Researcher: The target is an allene oxide cyclase barrel-like domain-containing protein: MRRQTLLLRFEPRATPPTDDPPTFDVTSGPGTVTLLEGDEDGVPTSARYASHVTMTGEDTFEETGEITFDGGSFTLSTPIPGVMQEFPESGMVLGAVTWRVQGSGRFSGASGLVSSNFAFQTDGSGAIEEQVARIVLP

The starting nanobody, numbered sequentially, is: EVQLVESGGGVVQPGGSLRLSCAASGFNVSGSTMAWYRQAAGIERELIASIEPDGSIEYVDSVKGRFTISRDNSENTMYLQMNSLRAEDTGLYYCARHSALNPKRPYWGQGTLVTVSS

Predicted starting complex, target first:
């Protein structure tokens, strides 16, 4: 088994929340992919992602979705709820979440965990997200 | 600290007009979903008008054509122009800021009373 640690950087967009329960559709791409450590073979340079977020409490959420690369993808889900918090004085939502991922295509047989940390402006003017993926590959 | 202060309520004859104001502090109205609610005696608060950060506006049917929501971003203030007032418009009017994460959990003002009486 090979290991790769990837840094993915995105500027995502989210739809306005629905209202029972609040849900968001999130999309981003293209974002950058950087190998931080591990096996250099097959590391992509860019990615896109799309996900669906459902609020499960005042500041907790579940998420499912997909990170897509040229020729492969990771399907993602939340094994434990993510957290996000609104900061009205700064006009920001900040948050963090852990994803369990499974690979397909050129990532077939790959699995791992991803930590995502993000910031959105509540007026829709910008967003930034960094993801650290630690992947085990055949 | 998020704060909302309503003003402009009062007593008015049927067919009259009032303009309500909502002065905001601790956030920018331009980046928030803002709304007006009203509460008549014995009834739950009712959303009557809303304005989104992108400028999209919605009204309930009972006030369409008579009420106009607006905002002045430089004054950090939201307004409700109420025309052609009816007795059934009597109630306590609240300014609200909807949470970006949970639209059903607004921050509220204290309310301003509107009485439509002949």
């Amino acid at each position: 088994m090979r290991r790769q640690t990837l840094l993915l950087r995105f500027e995502p967009r989210a739809t306005p929340p629905t209202d029972d329960p609040p849900t968001f559709d999130v999309t981003s791409g293209p974002g950058t992919v950087t190998l931080l450590e591990g096996d250099e073979d097959g590391v992509p340079t860019s990615a896109r992602y799309a996900s669906h977020v459902t609020m499960t409490g005042e500041d907790t959420f579940e998420e499912t979705g997909e990170i897509t690369f040229d020729g492969g993808s990771f399907t993602l889900s939340t094994p434990i709820p993510g957290v996000m918090q609104e900061f009205p004085e700064s006009g920001m939502v900040l948050g963090a979440v852990t994803w369990r991922v499974q690979g397909s295509g050129r990532f077939s047989g790959a699995s791992g965990l991803v930590s995502s940390n993000f910031a959105f402006q509540t007026d829709g003017s910008g967003a930034i997200e960094e993801q650290v993926a630690r992947i085990v590959l055949p | 600290e998020v704060q909302l202060v309503e003003s402009g309520g009062g007593v008015v004859q049927p067919g009259g007009s009032l303009r309500l104001s909502c002065a905001a502090s601790g956030f920018n109205v331009s980046g928030s979903t803002m709304a007006w609610y009203r509460q008549a005696a014995g009834i739950e608060r009712e959303l009557i008008a809303s304005i989104e950060p992108d400028g999209s506006i919605e009204y309930v049917d009972s006030v369409k054509g008579r009420f106009t929501i607006s905002r002045d971003n430089s004054e950090n203030t939201m307004y409700l122009q109420m025309n052609s007032l009816r007795a059934e418009d009597t109630g306590l009017y609240y300014c609200a800021r909807h949470s970006a994460l949970n639209p059903k959990r607004p921050y509220w003002g204290q309310g301003t009373l509107v009485t439509v009486s002949s």

Modeller: Every structure and binding outcome here is a computed prediction, not a measurement.

Researcher: Does changing the binder by Asn102Arg and Arg105Tyr compromise binding?

Modeller: Yes, severely, in the prediction. Asn102 hydrogen-bonds to the backbone of target Glu58, and Arg105 forms a salt bridge with its side chain. The mutant has no reliable pose, perhaps because both links are disturbed.

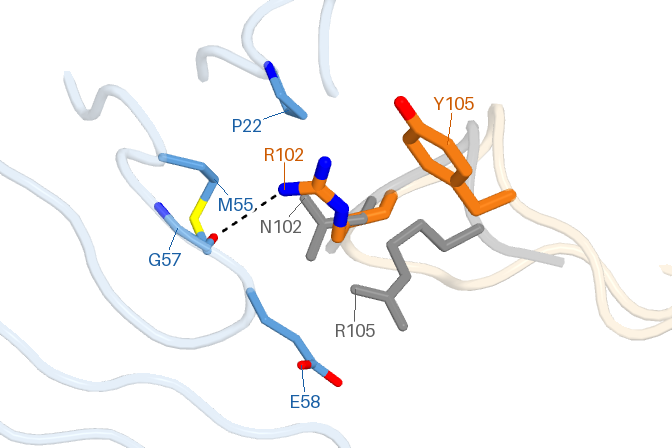
Asn102Arg and Arg105Tyr, old side chains gray and new orange, with target Pro22, Met55 and Glu58 in blue. Here and below, any dashes link polar atoms that lie close in one sampled model; the discussion ignores those that don't recur across predictions.

Researcher: Do Gly26Ile, Ala100Phe and Pro103Ile make the binder stick better?

Modeller: No, predicted binding is far worse. Gly26 only grazes the target, but Ala100 hydrogen-bonds through its backbone to target Glu86, and Pro103 rests against target Pro17 and Pro22. Larger residues may crowd this loop, though their placement is uncertain.

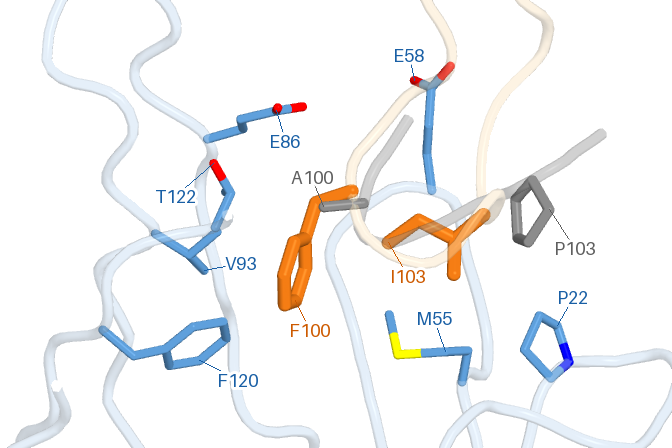
Ala100Phe and Pro103Ile with target Pro22, Glu86 and Thr122.

Researcher: Do Gly31Glu and Lys104Glu render the binder less effective?

Modeller: Yes, far less, as modelled. Gly31's backbone hydrogen-bonds to target Thr122, and Lys104 pairs with target Asp20. No dependable pose emerges; this acidic surface plausibly repels the added carboxylates.

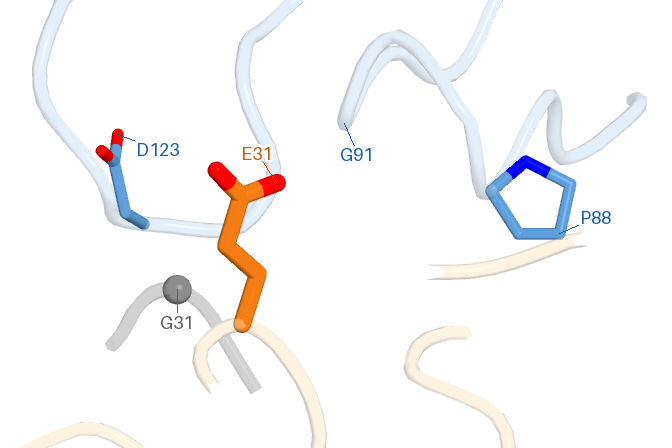
Gly31Glu with target Pro88, Gly91 and Asp123.

Researcher: Is Gly26Tyr with Arg97Lys and Leu101Trp an improvement or a regression?

Modeller: A large predicted regression. Arg97 forms a salt bridge with target Glu86, while Leu101 nestles against target Met84, Gln85 and Val93. Lysine may fall short, or tryptophan may be too bulky, but the mutant cannot be placed reliably.

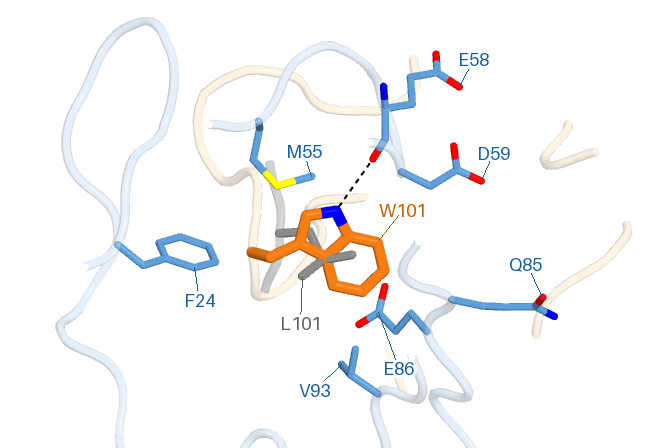
Leu101Trp with target Phe24, Met55, Gln85 and Val93.

Researcher: Are Gly31Leu, Glu52Lys and Glu58Lys in the binder a gain or a loss?

Modeller: A predicted loss, with no settled pose. Neither binder glutamate holds a steady contact, so suspicion falls on replacing Gly31 beside target Thr122, although that change is not isolated.

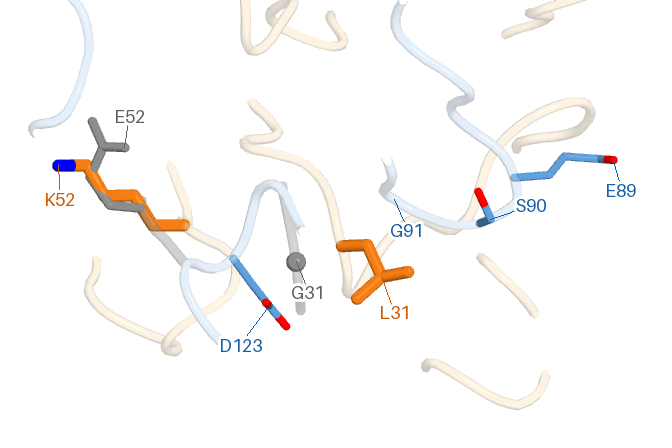
Gly31Leu and Glu52Lys with target Glu89, Ser90 and Asp123.

Researcher: Would Ala100Val and Leu101Ile make the binder better?

Modeller: Probably not; predicted binding looks unchanged. Val100 still touches target Thr122 but loses the backbone bond to target Glu86. Ile101 keeps target Met84 and Val93 and trades Gln85 for Phe24, suggesting that this hydrophobic patch accepts either aliphatic shape.

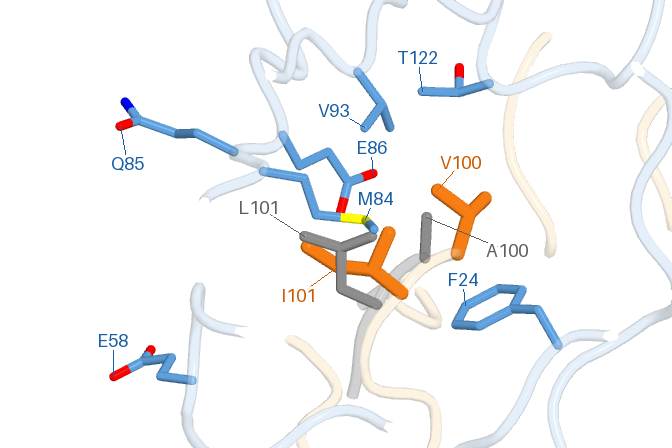
Leu101Ile and Ala100Val with target Phe24, Met84, Val93 and Thr122.

Researcher: Do Gly26His and Arg97Leu compromise binding relative to the incumbent?

Modeller: Yes, they are predicted to. Arg97 pairs with target Glu86 and leans on target Pro88. Leucine cannot supply that charge, a plausible cause, though the new pose is uncertain and His26 may contribute.

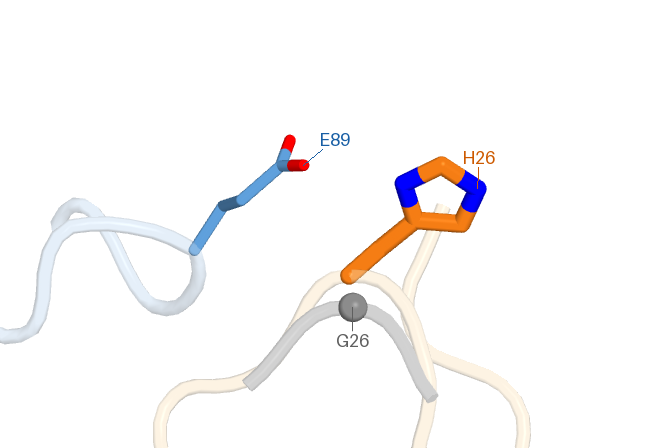
Gly26His with target Glu89.

Researcher: Do Lys104Asn and Arg105Asn make it stick better?

Modeller: No, computed binding stays roughly level. The salt bridges to target Asp20 and Glu58 disappear. Asn104 instead touches target Asp20 and hydrogen-bonds to the backbone of target Asp19, while Asn105 finds no steady partner. Neither charge seems essential.

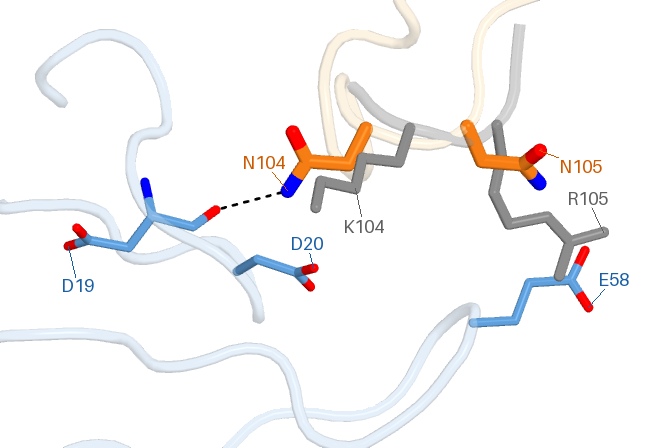
Lys104Asn and Arg105Asn with target Asp19, Asp20 and Glu58.

Researcher: Do Ser99Asn, Leu101Tyr and Arg105Lys render it less effective?

Modeller: No, it is predicted to be more effective, and this mutant becomes the incumbent. Asn99 keeps serine's hydrogen bond to target Glu86. Tyr101 retains target Met84 and Val93, reaches Phe24 and Met55, and hydrogen-bonds to target Asp59 and the Met84 backbone. Lys105 moves the salt bridge from target Glu58 to Asp59. A hydroxyl-tipped ring plausibly suits a greasy patch with a polar rim, but the three changes share the credit.

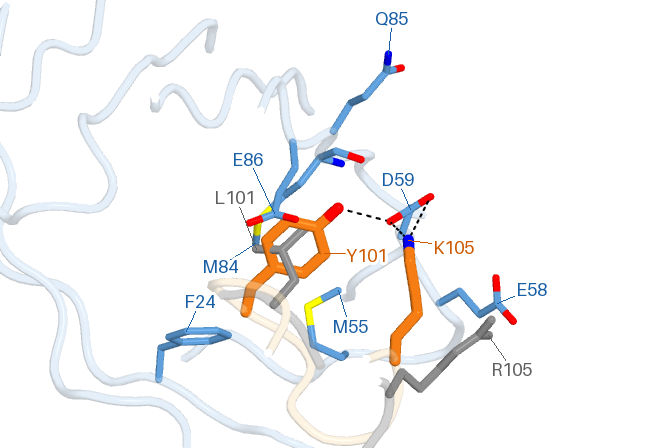
Leu101Tyr and Arg105Lys with target Phe24, Met55, Asp59 and Met84.

Researcher: Is Arg97Thr with Asn102Arg an improvement or a regression?

Modeller: A steep modelled regression, without a trustworthy pose. Threonine cannot replace Arg97's salt bridge to target Glu86, and arginine may not fit where Asn102 meets the backbone of target Glu58.

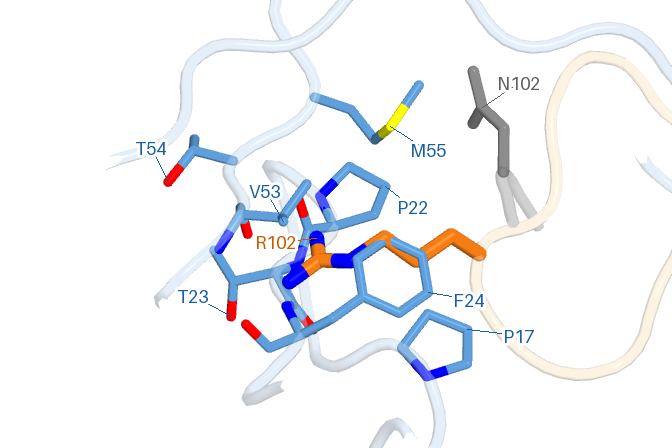
Asn102Arg, overlaid on the incumbent's pose, with target Pro17, Pro22, Phe24 and Met55.

Researcher: Are Phe27Asp and Tyr101Trp a gain or a loss?

Modeller: A heavy predicted loss. Phe27 covers target Pro88, a poor partner for aspartate, and tryptophan lacks Tyr101's hydrogen-bonding hydroxyl. Either could matter, and the new contacts are unresolved.

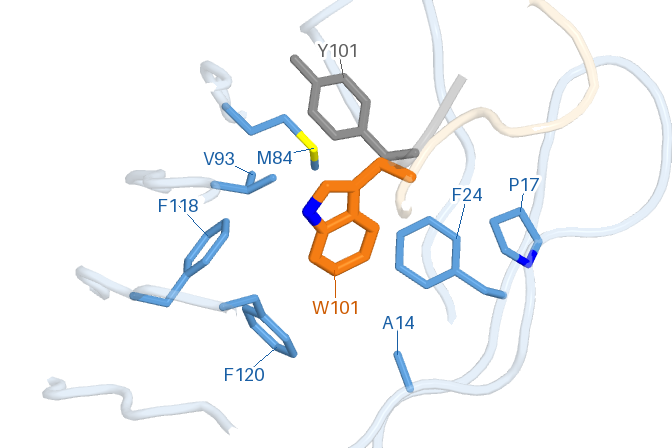
Tyr101Trp with target Phe24, Met84 and Val93.

Researcher: Would Pro53Gln, Asn102Val and Tyr107Phe make the binder better?

Modeller: Probably not; the prediction is far worse, with no clear pose. Pro53 and Tyr107 only brush the target in the incumbent. Valine lacks the amide of Asn102, which bonds to target Glu58's backbone, making that change a reasonable suspect.

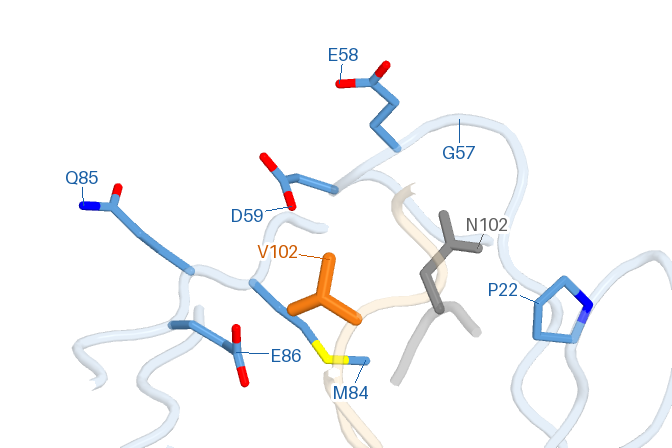
Asn102Val, overlaid on the incumbent's pose, with target Gly57, Glu58 and Asp59.

Researcher: Do Asn99Arg and Tyr101Leu compromise binding?

Modeller: No, the mutant is predicted to match the incumbent, which stays. Arg99 only skims target Glu86, and Leu101 keeps hydrophobic contacts but loses tyrosine's hydrogen bonds. Elsewhere, binder Asn102 and Lys104 lose their polar links, while binder Gly26 gains a backbone bond with target Glu89. That rearrangement may compensate, so tyrosine appears replaceable.

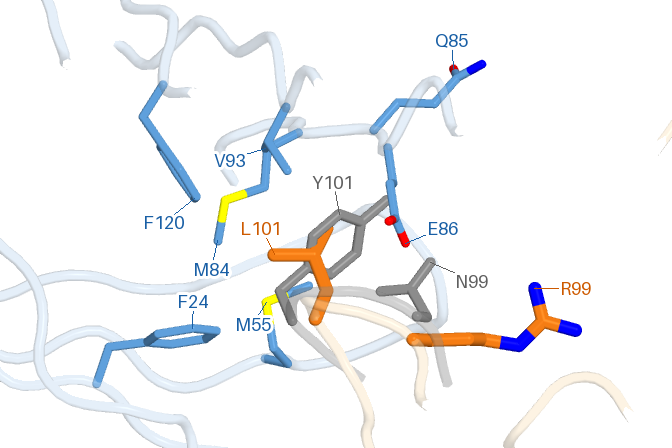
Tyr101Leu and Asn99Arg with target Phe24, Met84, Glu86 and Val93.

Researcher: Do Asn99Pro and Lys105Phe make it stick better?

Modeller: No, expected binding falls sharply. These side chains cannot reproduce the hydrogen bond to target Glu86 or the salt bridge to target Asp59. Proline may also distort the loop, though no firm pose shows this.

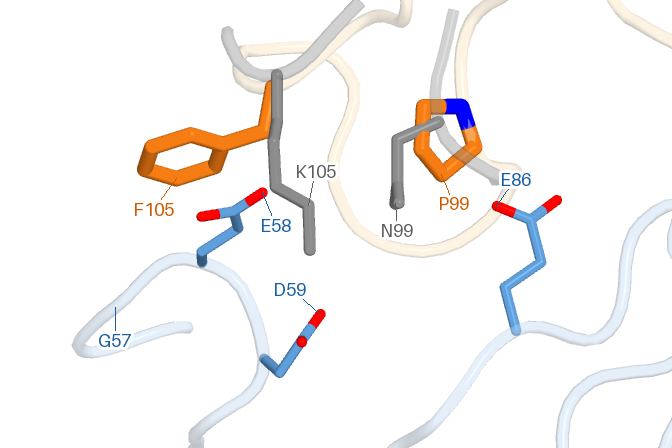
Lys105Phe and Asn99Pro with target Glu58, Asp59 and Glu86.

Researcher: Do Asn28Leu and Glu52Arg render it less effective?

Modeller: No, more effective, as modelled, and both carry forward. Binder position 28 has no steady contact before or after, Arg52 just reaches target Pro16, and binder Asn102 loses its hydrogen bond. These contacts do not explain the gain, though reversing a negative charge might suit the acidic target.

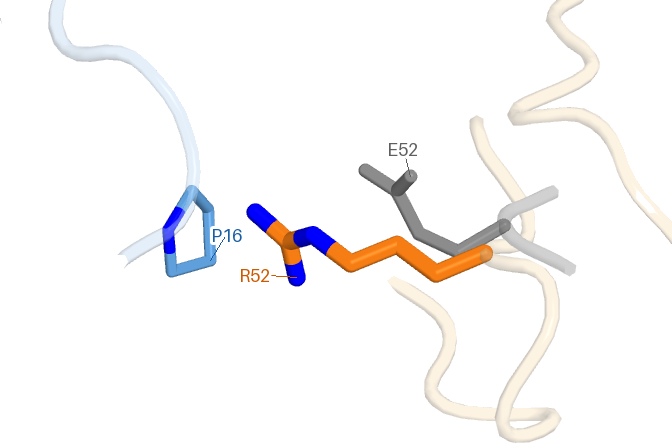
Glu52Arg with target Pro16.

Researcher: Is Pro53Tyr with Pro106Val an improvement or a regression?

Modeller: A predicted improvement, and both are kept. Pro53 touches target Asp123, whereas the broader Tyr53 also covers target Gly124. Binder position 106 still lacks a steady contact, but Asn102 regains its bond to target Glu58. Extra packing or a relaxed loop could be responsible.

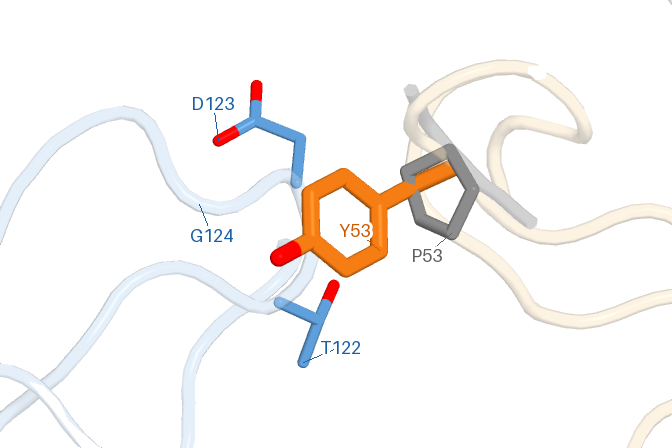
Pro53Tyr with target Thr122, Asp123 and Gly124.

Researcher: Which design is best overall?

Modeller: The one carrying Asn28Leu, Glu52Arg, Pro53Tyr, Ser99Asn, Leu101Tyr, Arg105Lys and Pro106Val: EVQLVESGGGVVQPGGSLRLSCAASGFLVSGSTMAWYRQAAGIERELIASIRYDGSIEYVDSVKGRFTISRDNSENTMYLQMNSLRAEDTGLYYCARHNAYNPKKVYWGQGTLVTVSS

Its predicted binding is far better than the starting design's, with moderate confidence in the interface.

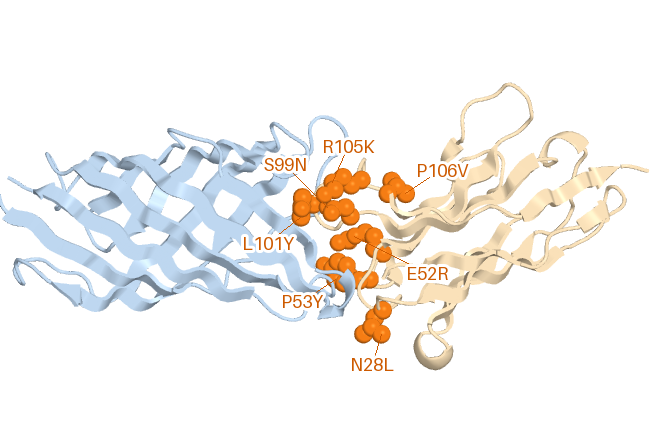
The final complex, target pale blue and binder pale orange, with changed side chains as orange spheres.

Researcher: What does this target want from a binder?

Modeller: The predictions favor an interface carried by the binder's CDR3 loop. Position 101 needs a hydrophobic side chain against target Phe24, Met84 and Val93, with tyrosine adding hydrogen bonds. Around it, they favor Arg97 and a polar residue at 99 facing target Glu86, a small residue at 100, Asn102 beside target Glu58, and Pro103 against target Pro17 and Pro22. Lysines at 104 and 105 suit target Asp20 and Asp59, though asparagines are tolerated. Outside that loop, they favor Phe27 on target Pro88, Gly31 by target Thr122, Arg52 on target Pro16 and Tyr53 over target Asp123.

They disfavor mutants that replace binder Gly31, Arg97 or Asn102, add acidic residues at the interface, or put proline at 99 or tryptophan at 101. Each warning comes from combined changes, so individual blame remains an inference.